# Reshaping a nanobody against a phage head closure protein

The target is a phage head closure protein from Peptoniphilus, or possibly one domain of it. The site lies mainly on its strands and nearby loops, where hydrophobic and charged side chains sit together.

Target sequence: MDTFKDAVTLIKEDIKGIDEFGNPIIEASEREILCNRLDVYSQEFYQAANIGLKPQAKISIHSMEYDGEEKAIYKGVEYFILRTYLKGNLLEMVLGDKIVD

Starting nanobody (VHH) sequence: AVQLQASGGGFVQPGGSLRLSCAASGFTFGNYIVGWFRQAPGKEREFVSAIRLINGNTYYADSVKGRFTISRDNSKNTVYLQMNSLRAEDTATYYCAAFDSGPRRSSVYKTYWGQGTQVTVSS

Here is the predicted structure of the unmutated complex.
Amino acid sequence: MDTFKDAVTLIKEDIKGIDEFGNPIIEASEREILCNRLDVYSQEFYQAANIGLKPQAKISIHSMEYDGEEKAIYKGVEYFILRTYLKGNLLEMVLGDKIVD
Amino acid sequence: AVQLQASGGGFVQPGGSLRLSCAASGFTFGNYIVGWFRQAPGKEREFVSAIRLINGNTYYADSVKGRFTISRDNSKNTVYLQMNSLRAEDTATYYCAAFDSGPRRSSVYKTYWGQGTQVTVSS
Repeated sequence: MDTFKDAVTLIKEDIKGIDEFGNPIIEASEREILCNRLDVYSQEFYQAANIGLKPQAKISIHSMEYDGEEKAIYKGVEYFILRTYLKGNLLEMVLGDKIVD
Repeated sequence: AVQLQASGGGFVQPGGSLRLSCAASGFTFGNYIVGWFRQAPGKEREFVSAIRLINGNTYYADSVKGRFTISRDNSKNTVYLQMNSLRAEDTATYYCAAFDSGPRRSSVYKTYWGQGTQVTVSS
């Protein structure tokens, strides 16, 4: 049921250059929007694990809210947006991180 | 450890094209940003282009937009930089790098640099 009871902060990163130490200079912008919590299916878990990634949460947002962001903060935890699926007016997002060594 | 091997450099006339390759080996080749940087003699290293491997998002310096295209192999072990409409100003040593922008709130990136490949655009 799409009740939009949760919030998520979407983070868009732009690479602007490299600093004197060889690290990337990244500018980030953030937007907080409403979302729905969804269940992560086992198929999504296995597919992500094959490329070294670990799904940890799944949400949906209004599809028009998405602007290609790469990261999200959901319930205080920062994740990569691992996958998106367009489903009518909603965009489903799988959130997670990489599998630690 | 991650190892990067850049190749595909050479001599080309202005208006010509080259395709650079950045082959990655080692491990944790998943959620990286792979980028191209260049440095001409006596100048600072500058950003050229990058691609985020997990979702394919691409980034370009203004000076190369419309002329260069970054892409990745389906196997996700190789990143390419297609350089079209080359100019004398594009002459530089080109380096590929991988940046591990961890999923946690850590501000520390692990950076891996490849050896350079020379691109010379002769007028």

Every structure and binding outcome here is computed, and none comes from an experiment. Numbering runs sequentially along each chain rather than by an antibody scheme. Target residues are always labeled as such, and all others belong to the binder. Each round makes one change to the current lead, the best design so far.

## Round 1

We change N to D at position 55, in CDR2. The starting design has no reliable placement on the target, so its contacts are unknown. The predicted outcome is a loss of binding. The variant cannot be placed reliably either, so no contact explains the cost of the added acid. We keep N55.

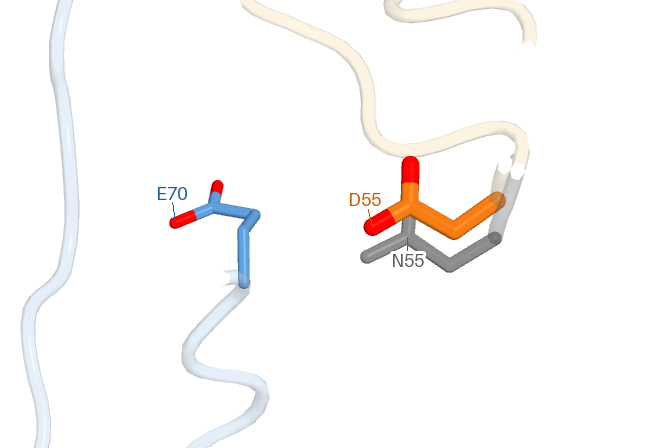
N to D at position 55 near target E70, with the old side chain gray, the new one orange and target residues blue. Only one of the repeated predictions is pictured each time, with dashes for its possible hydrogen bonds; the text follows the consensus of the predictions, so the two can differ.

## Round 2

Changing S to G at position 101 removes a hydroxyl from CDR3 and allows more backbone freedom. We annotate this change as affinity-neutral in the prediction. The pose remains uncertain, and S101 stays.

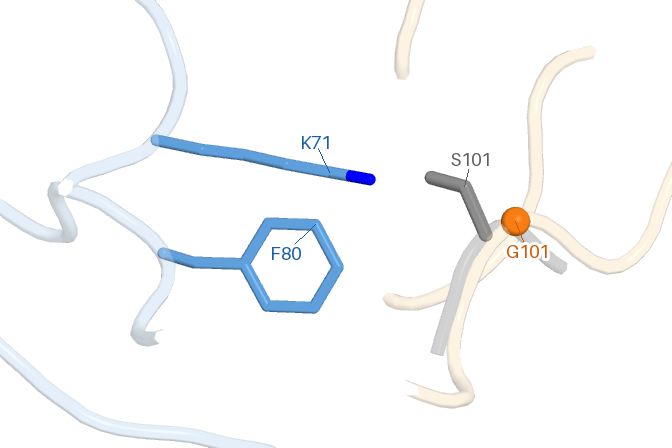
S to G at position 101, with target K71 and F80.

## Round 3

Changing P to D at position 103 trades a rigid CDR3 residue for an acid. Following this change, the binder is expected to bind about as tightly as the current lead. No trustworthy contacts emerge, and we retain P103.

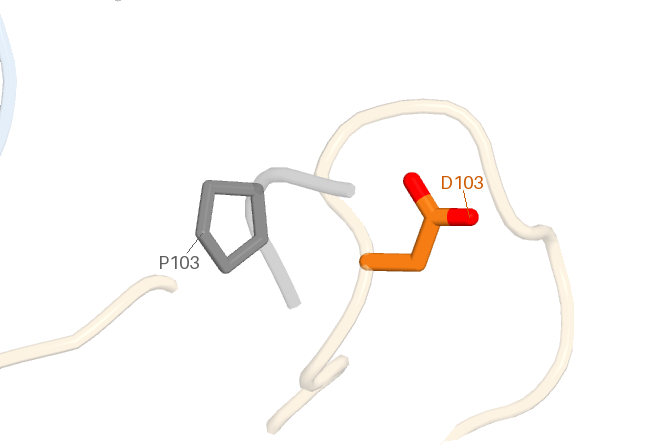
P to D at position 103, with the old binder overlaid on the new pose.

## Round 4

Changing R to M at position 105, in CDR3, removes a charge but keeps a long side chain. In the current lead, this seems inconsequential for predicted binding. The placement is still unresolved, and methionine is not adopted.

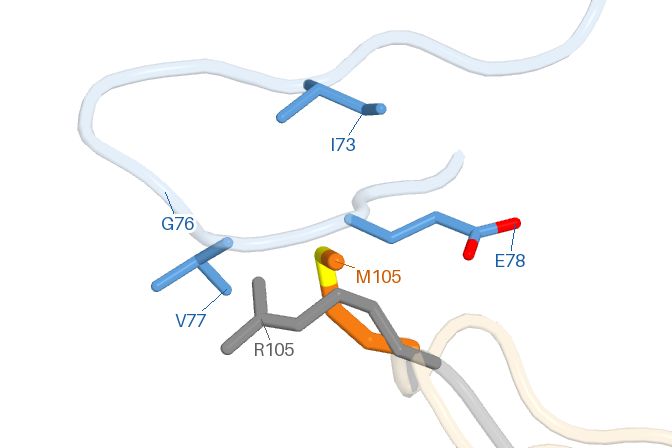
R to M at position 105, with target I73, G76, V77 and E78.

## Round 5

We evaluate F to R at position 99, replacing an aromatic ring in CDR3 with a positive charge. This binder is predicted to bind more weakly than the current lead. Without a dependable pose the reason stays open. F99 remains.

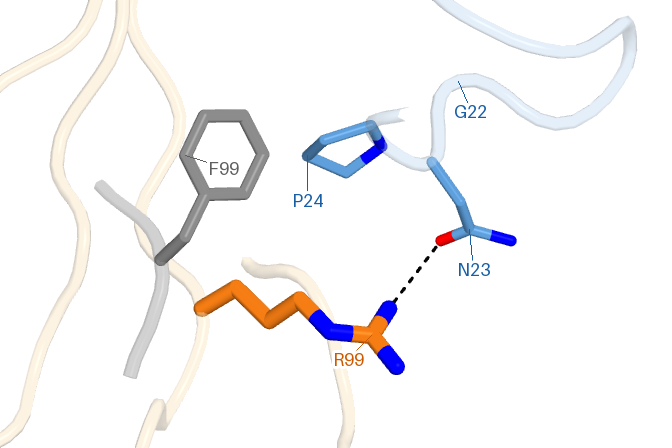
F to R at position 99, with target G22, N23 and P24.

## Round 6

Changing R to L at position 52 makes a charged CDR2 position hydrophobic. The computed outcome is a loss of binding. Neither structure is certain enough to say why, and we keep R52.

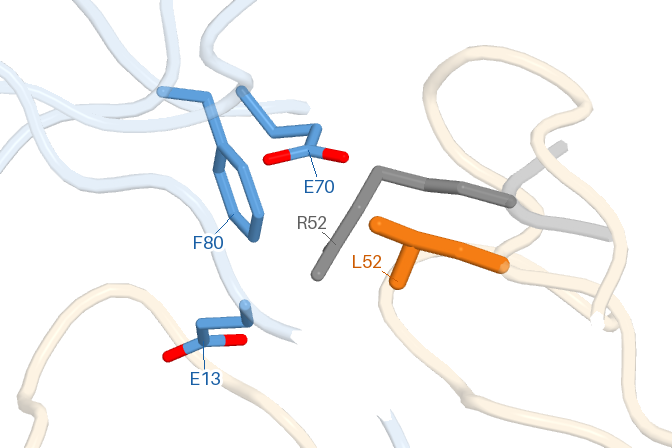
R to L at position 52, with target E13, E70 and F80.

## Round 7

Changing G to F at position 30 adds a large ring to CDR1. The prediction marks it as affinity-neutral. The binder still has no clear position on the target, so the starting design remains the current lead.

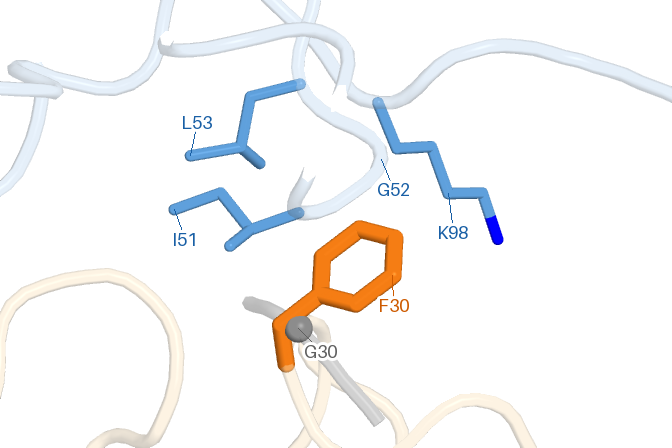
G to F at position 30, with target I51, G52, L53 and K98.

## Round 8

Changing D to R at position 100 reverses the charge of a CDR3 residue whose partners are unknown. Following this change, the binder is predicted to bind far more tightly.

Contacts can now be read from the model, yet R100 has no consistent one with the target. Charge reversal may suit this acid-rich site or reshape the loop, but both explanations are inferences. R100 enters the current lead.

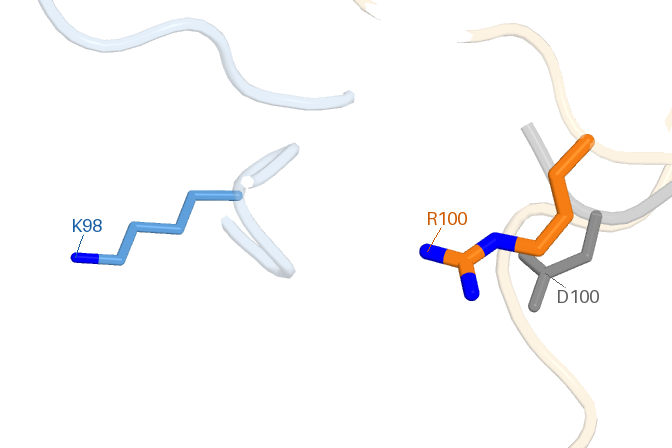
D to R at position 100, with target K98.

## Round 9

We change Y to R at position 59, in CDR2. The tyrosine rests against target D14 and I15 and hydrogen bonds to target E70. This change seems unfavorable to predicted binding.

R59 forms salt bridges with target D14 and E70 and a hydrogen bond to the backbone of target E13. However, the ring's packing disappears, and N57 loses its bond to target E70. These losses probably outweigh the gains, even with new hydrogen bonds from Y109 and W113. We keep Y59.

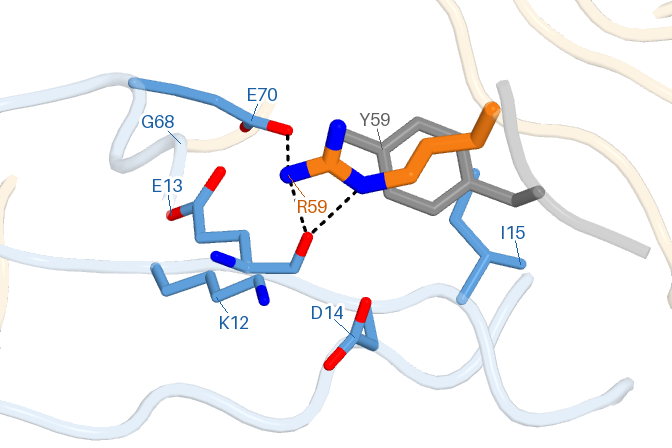
Y to R at position 59, with target E13, D14, I15 and E70.

## Round 10

We evaluate R to S at position 105, where the CDR3 arginine only grazes target I26. This binder is predicted to bind more strongly than the current lead.

S105 sits against target E13 and hydrogen bonds to it, suggesting that a short polar side chain fits better here. Methionine made no real difference at this position, although that comparison preceded R100. We carry S105 forward.

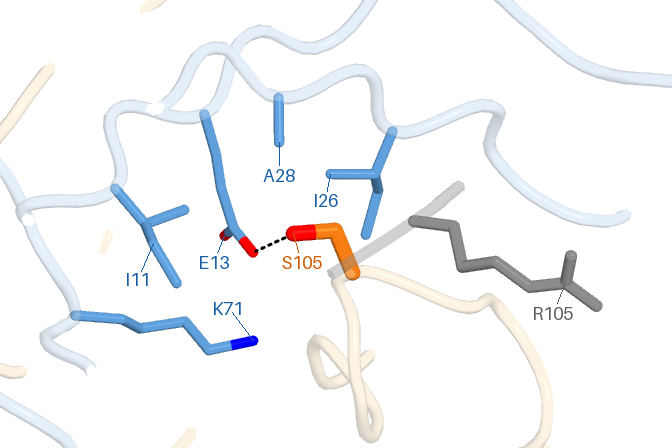
R to S at position 105, with target E13, I26 and K71.

## Round 11

We change I to M at position 33, a CDR1 residue in light contact with target I15 and I26. The modelled outcome is a loss of binding.

M33 packs against target I15, and R52 and I54 gain contact with target F80. Meanwhile F47 loses its contact with target G17, Y59 with target D14, and N57 with target E70. The longer side chain may nudge its neighbors out of place. I33 stays.

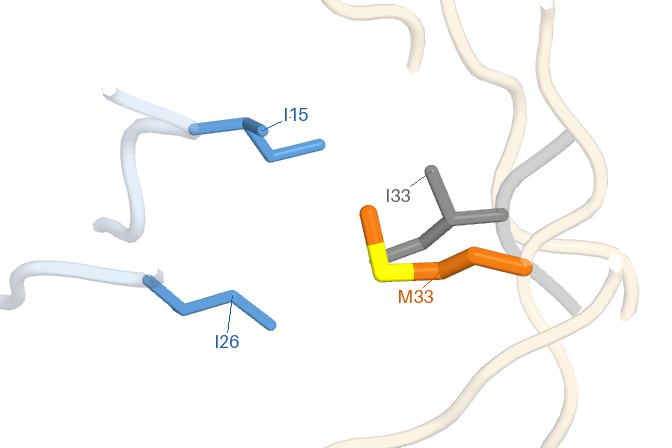
I to M at position 33, with target I15 and I26.

## Round 12

We change S to D at position 107, where the CDR3 serine hydrogen bonds to the backbone of target P24. The prediction marks this as strongly affinity-reducing.

D107 finds no lasting partner, and R52 now lies near the like charge of target K71. Aspartate cannot replace serine as a donor to a backbone carbonyl, which likely contributes to the loss. We retain S107.

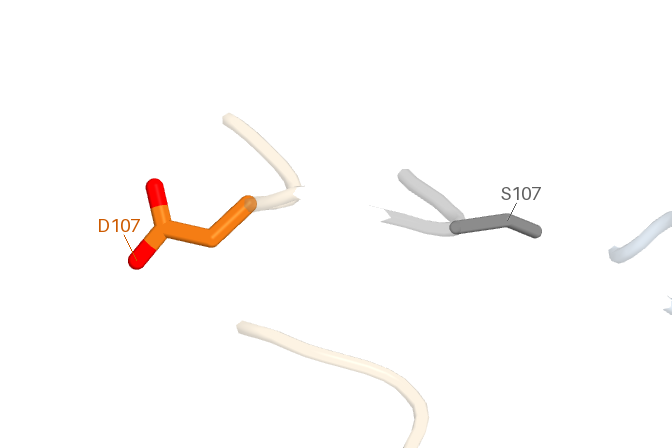
S to D at position 107, with the old binder overlaid on the new pose.

## Round 13

We change N to L at position 31, a CDR1 residue without a consistent target contact. Following this change, the binder is expected to bind more tightly.

L31 nestles against target L53, F80 and D97. Leucine apparently takes advantage of a largely hydrophobic patch that the polar asparagine leaves unused. L31 joins the current lead.

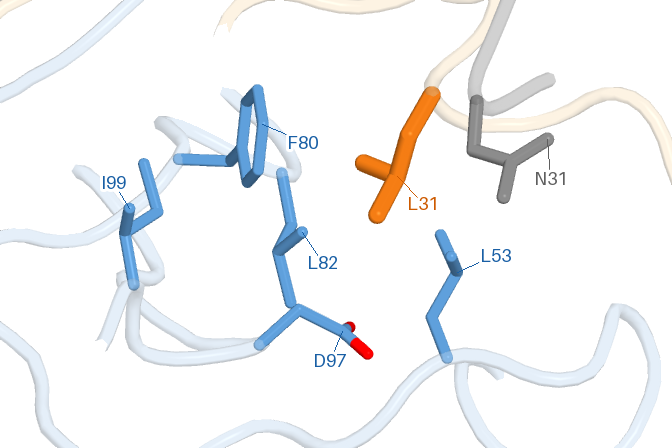
N to L at position 31, with target L53, F80 and D97.

## Round 14

We change A to M at position 50, where the CDR2 alanine just brushes target I15. Placed in the current lead, this seems highly unfavorable to predicted binding.

M50 reaches target I15 and P24, but the pose shifts. Although R104 and Y109 gain contacts, framework residues F37, R45 and F47 lose their packing on target P24, I18 and I15, respectively. Methionine probably acts as a wedge where there is little room. A50 stays.

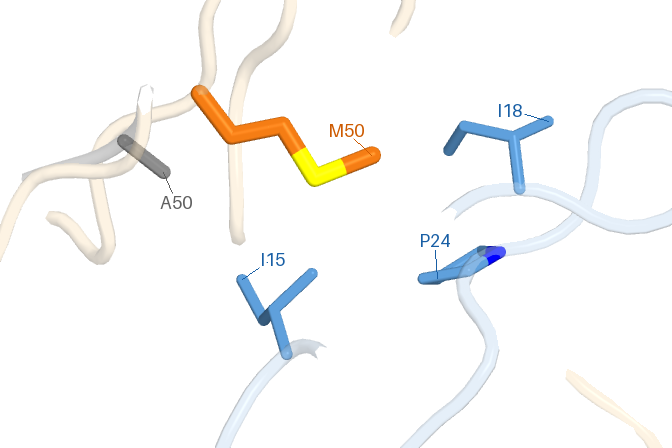
A to M at position 50, with target I15, I18 and P24.

## Round 15

We evaluate N to M at position 57, in CDR2. The asparagine hydrogen bonds to target E70 and the backbone of target G68. This binder is predicted to bind more weakly than the current lead.

M57 only skims target K12, G68 and E70. Losing the amide's hydrogen bonds is the likely cost, and we keep N57.

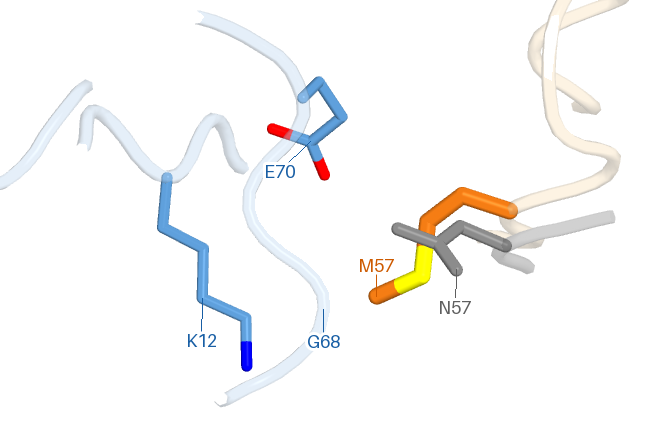
N to M at position 57, with target K12, G68 and E70.

## Round 16

We change S to H at position 101. In the current lead, this CDR3 serine hydrogen bonds to target E13 and K71. The predicted outcome is a large loss of binding.

H101 keeps only the bond to target K71, while G102 loses its backbone bond to that lysine and S105 parts from target E13. Despite added packing by I54 and N57, the ring seems to disrupt a compact polar network. Glycine's earlier neutrality is compatible with crowding, though it comes from a design with no settled pose. S101 remains.

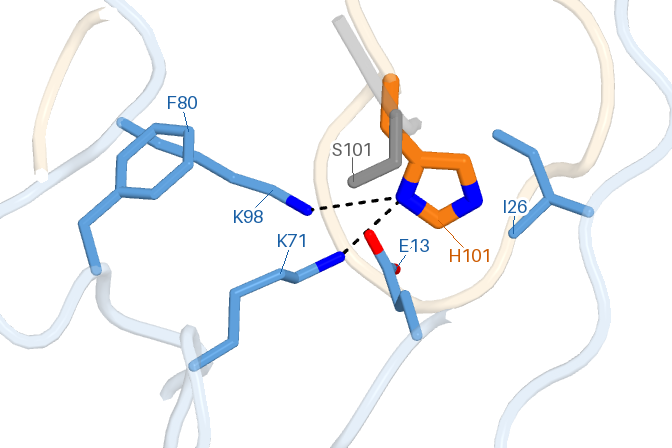
S to H at position 101, with target E13, I26, K71 and F80.

## Round 17

We change N to Y at position 57, replacing the CDR2 amide that bonds to target G68 and E70. We annotate this as strongly affinity-reducing in the prediction.

Y57 lies against target G68 without either hydrogen bond. T111 gains a bond to target N23, but F47 loses contact with target G17. Together with methionine's result, this suggests that the position needs compact, well-aimed polar groups. N57 stays.

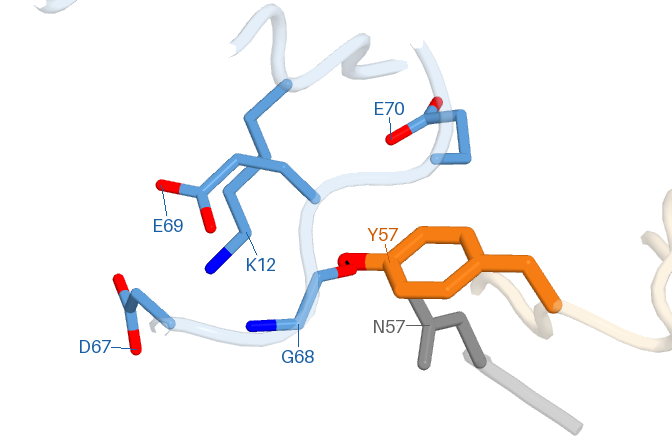
N to Y at position 57, with target K12, G68 and E70.

## Round 18

We change R to K at position 52. This CDR2 arginine forms salt bridges with target E13 and E70 and packs against the latter. Following the change, the binder is expected to bind less tightly.

K52 preserves both bridges and packs against both glutamates, so the contacts do not readily explain the loss. Arginine's broad charged group may span the pair better. We keep R52.

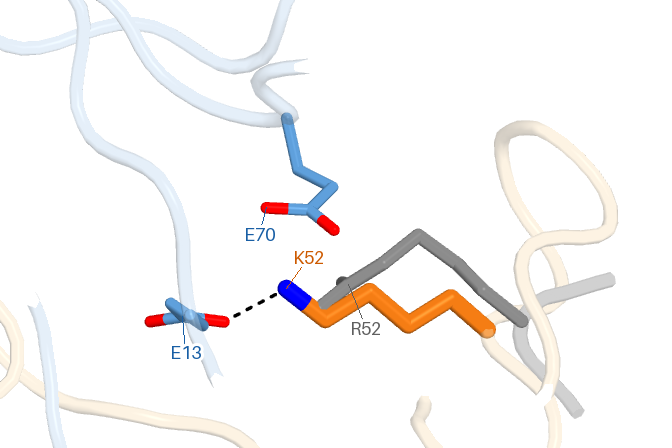
R to K at position 52, with target E13 and E70.

## Round 19

We change T to S at position 111, where the CDR3 threonine leans on target P24. In the current lead, this seems unfavorable to computed binding.

S111 makes no persistent target contact, although R100 gains packing against target F80. Threonine's methyl group probably supplies a useful contact with the proline ring. T111 stays.

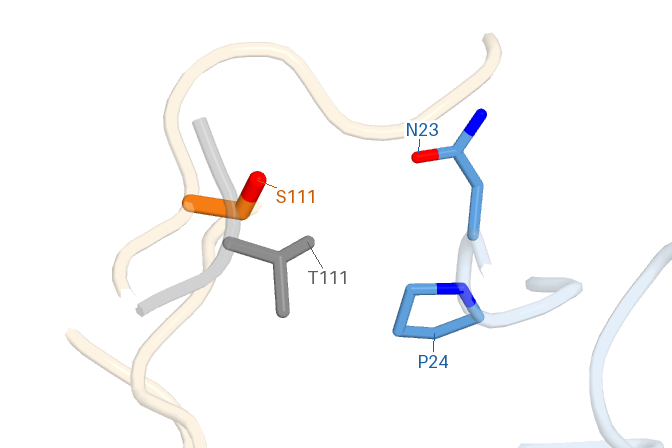
T to S at position 111, with target N23 and P24.

## What this target wants from a binder

The best design combines D to R at position 100, R to S at position 105 and N to L at position 31. It is predicted to bind far better than the starting nanobody, with a confidently modelled interface.

Final sequence: AVQLQASGGGFVQPGGSLRLSCAASGFTFGLYIVGWFRQAPGKEREFVSAIRLINGNTYYADSVKGRFTISRDNSKNTVYLQMNSLRAEDTATYYCAAFRSGPRSSSVYKTYWGQGTQVTVSS

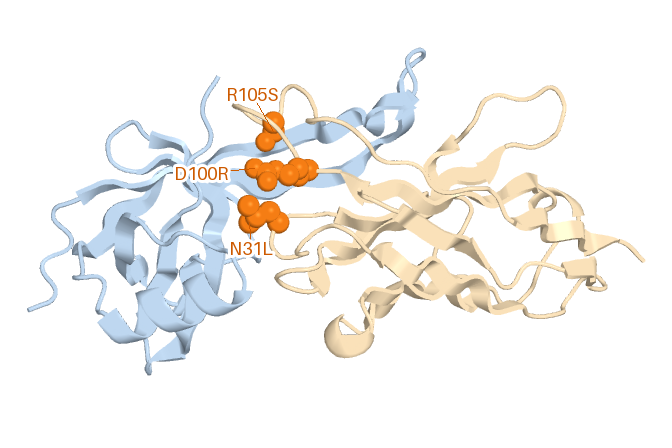
The final complex, with the target pale blue, the binder pale orange and side chains that differ from the start as orange spheres.

The predictions favor close, mostly hydrophobic packing over target I15, I18 and P24. I33, Y59, F99, V108 and T111 supply it, together with framework residues F37, R45, F47 and W113. Position 50 does better small, and position 107 with a hydroxyl that reaches the target backbone. On another patch, leucine at position 31 covers target L53 and F80, while I54 meets target L82.

Around target E13, E70 and K71, the predictions favor a closely fitted polar network, with arginine at position 52, asparagine at 57, tyrosine at 59 and serines at 101 and 105. R104 adds a salt bridge to target D101. Arginine is strongly preferred to aspartate at position 100, even without a stable contact.

The predictions argue against extra bulk at positions 50, 57 and 101, and against an acid at 107. Even conservative changes at positions 33, 52 and 111 reduce predicted binding. A new salt bridge or packing contact should therefore be weighed against whatever the rest of the interface gives up.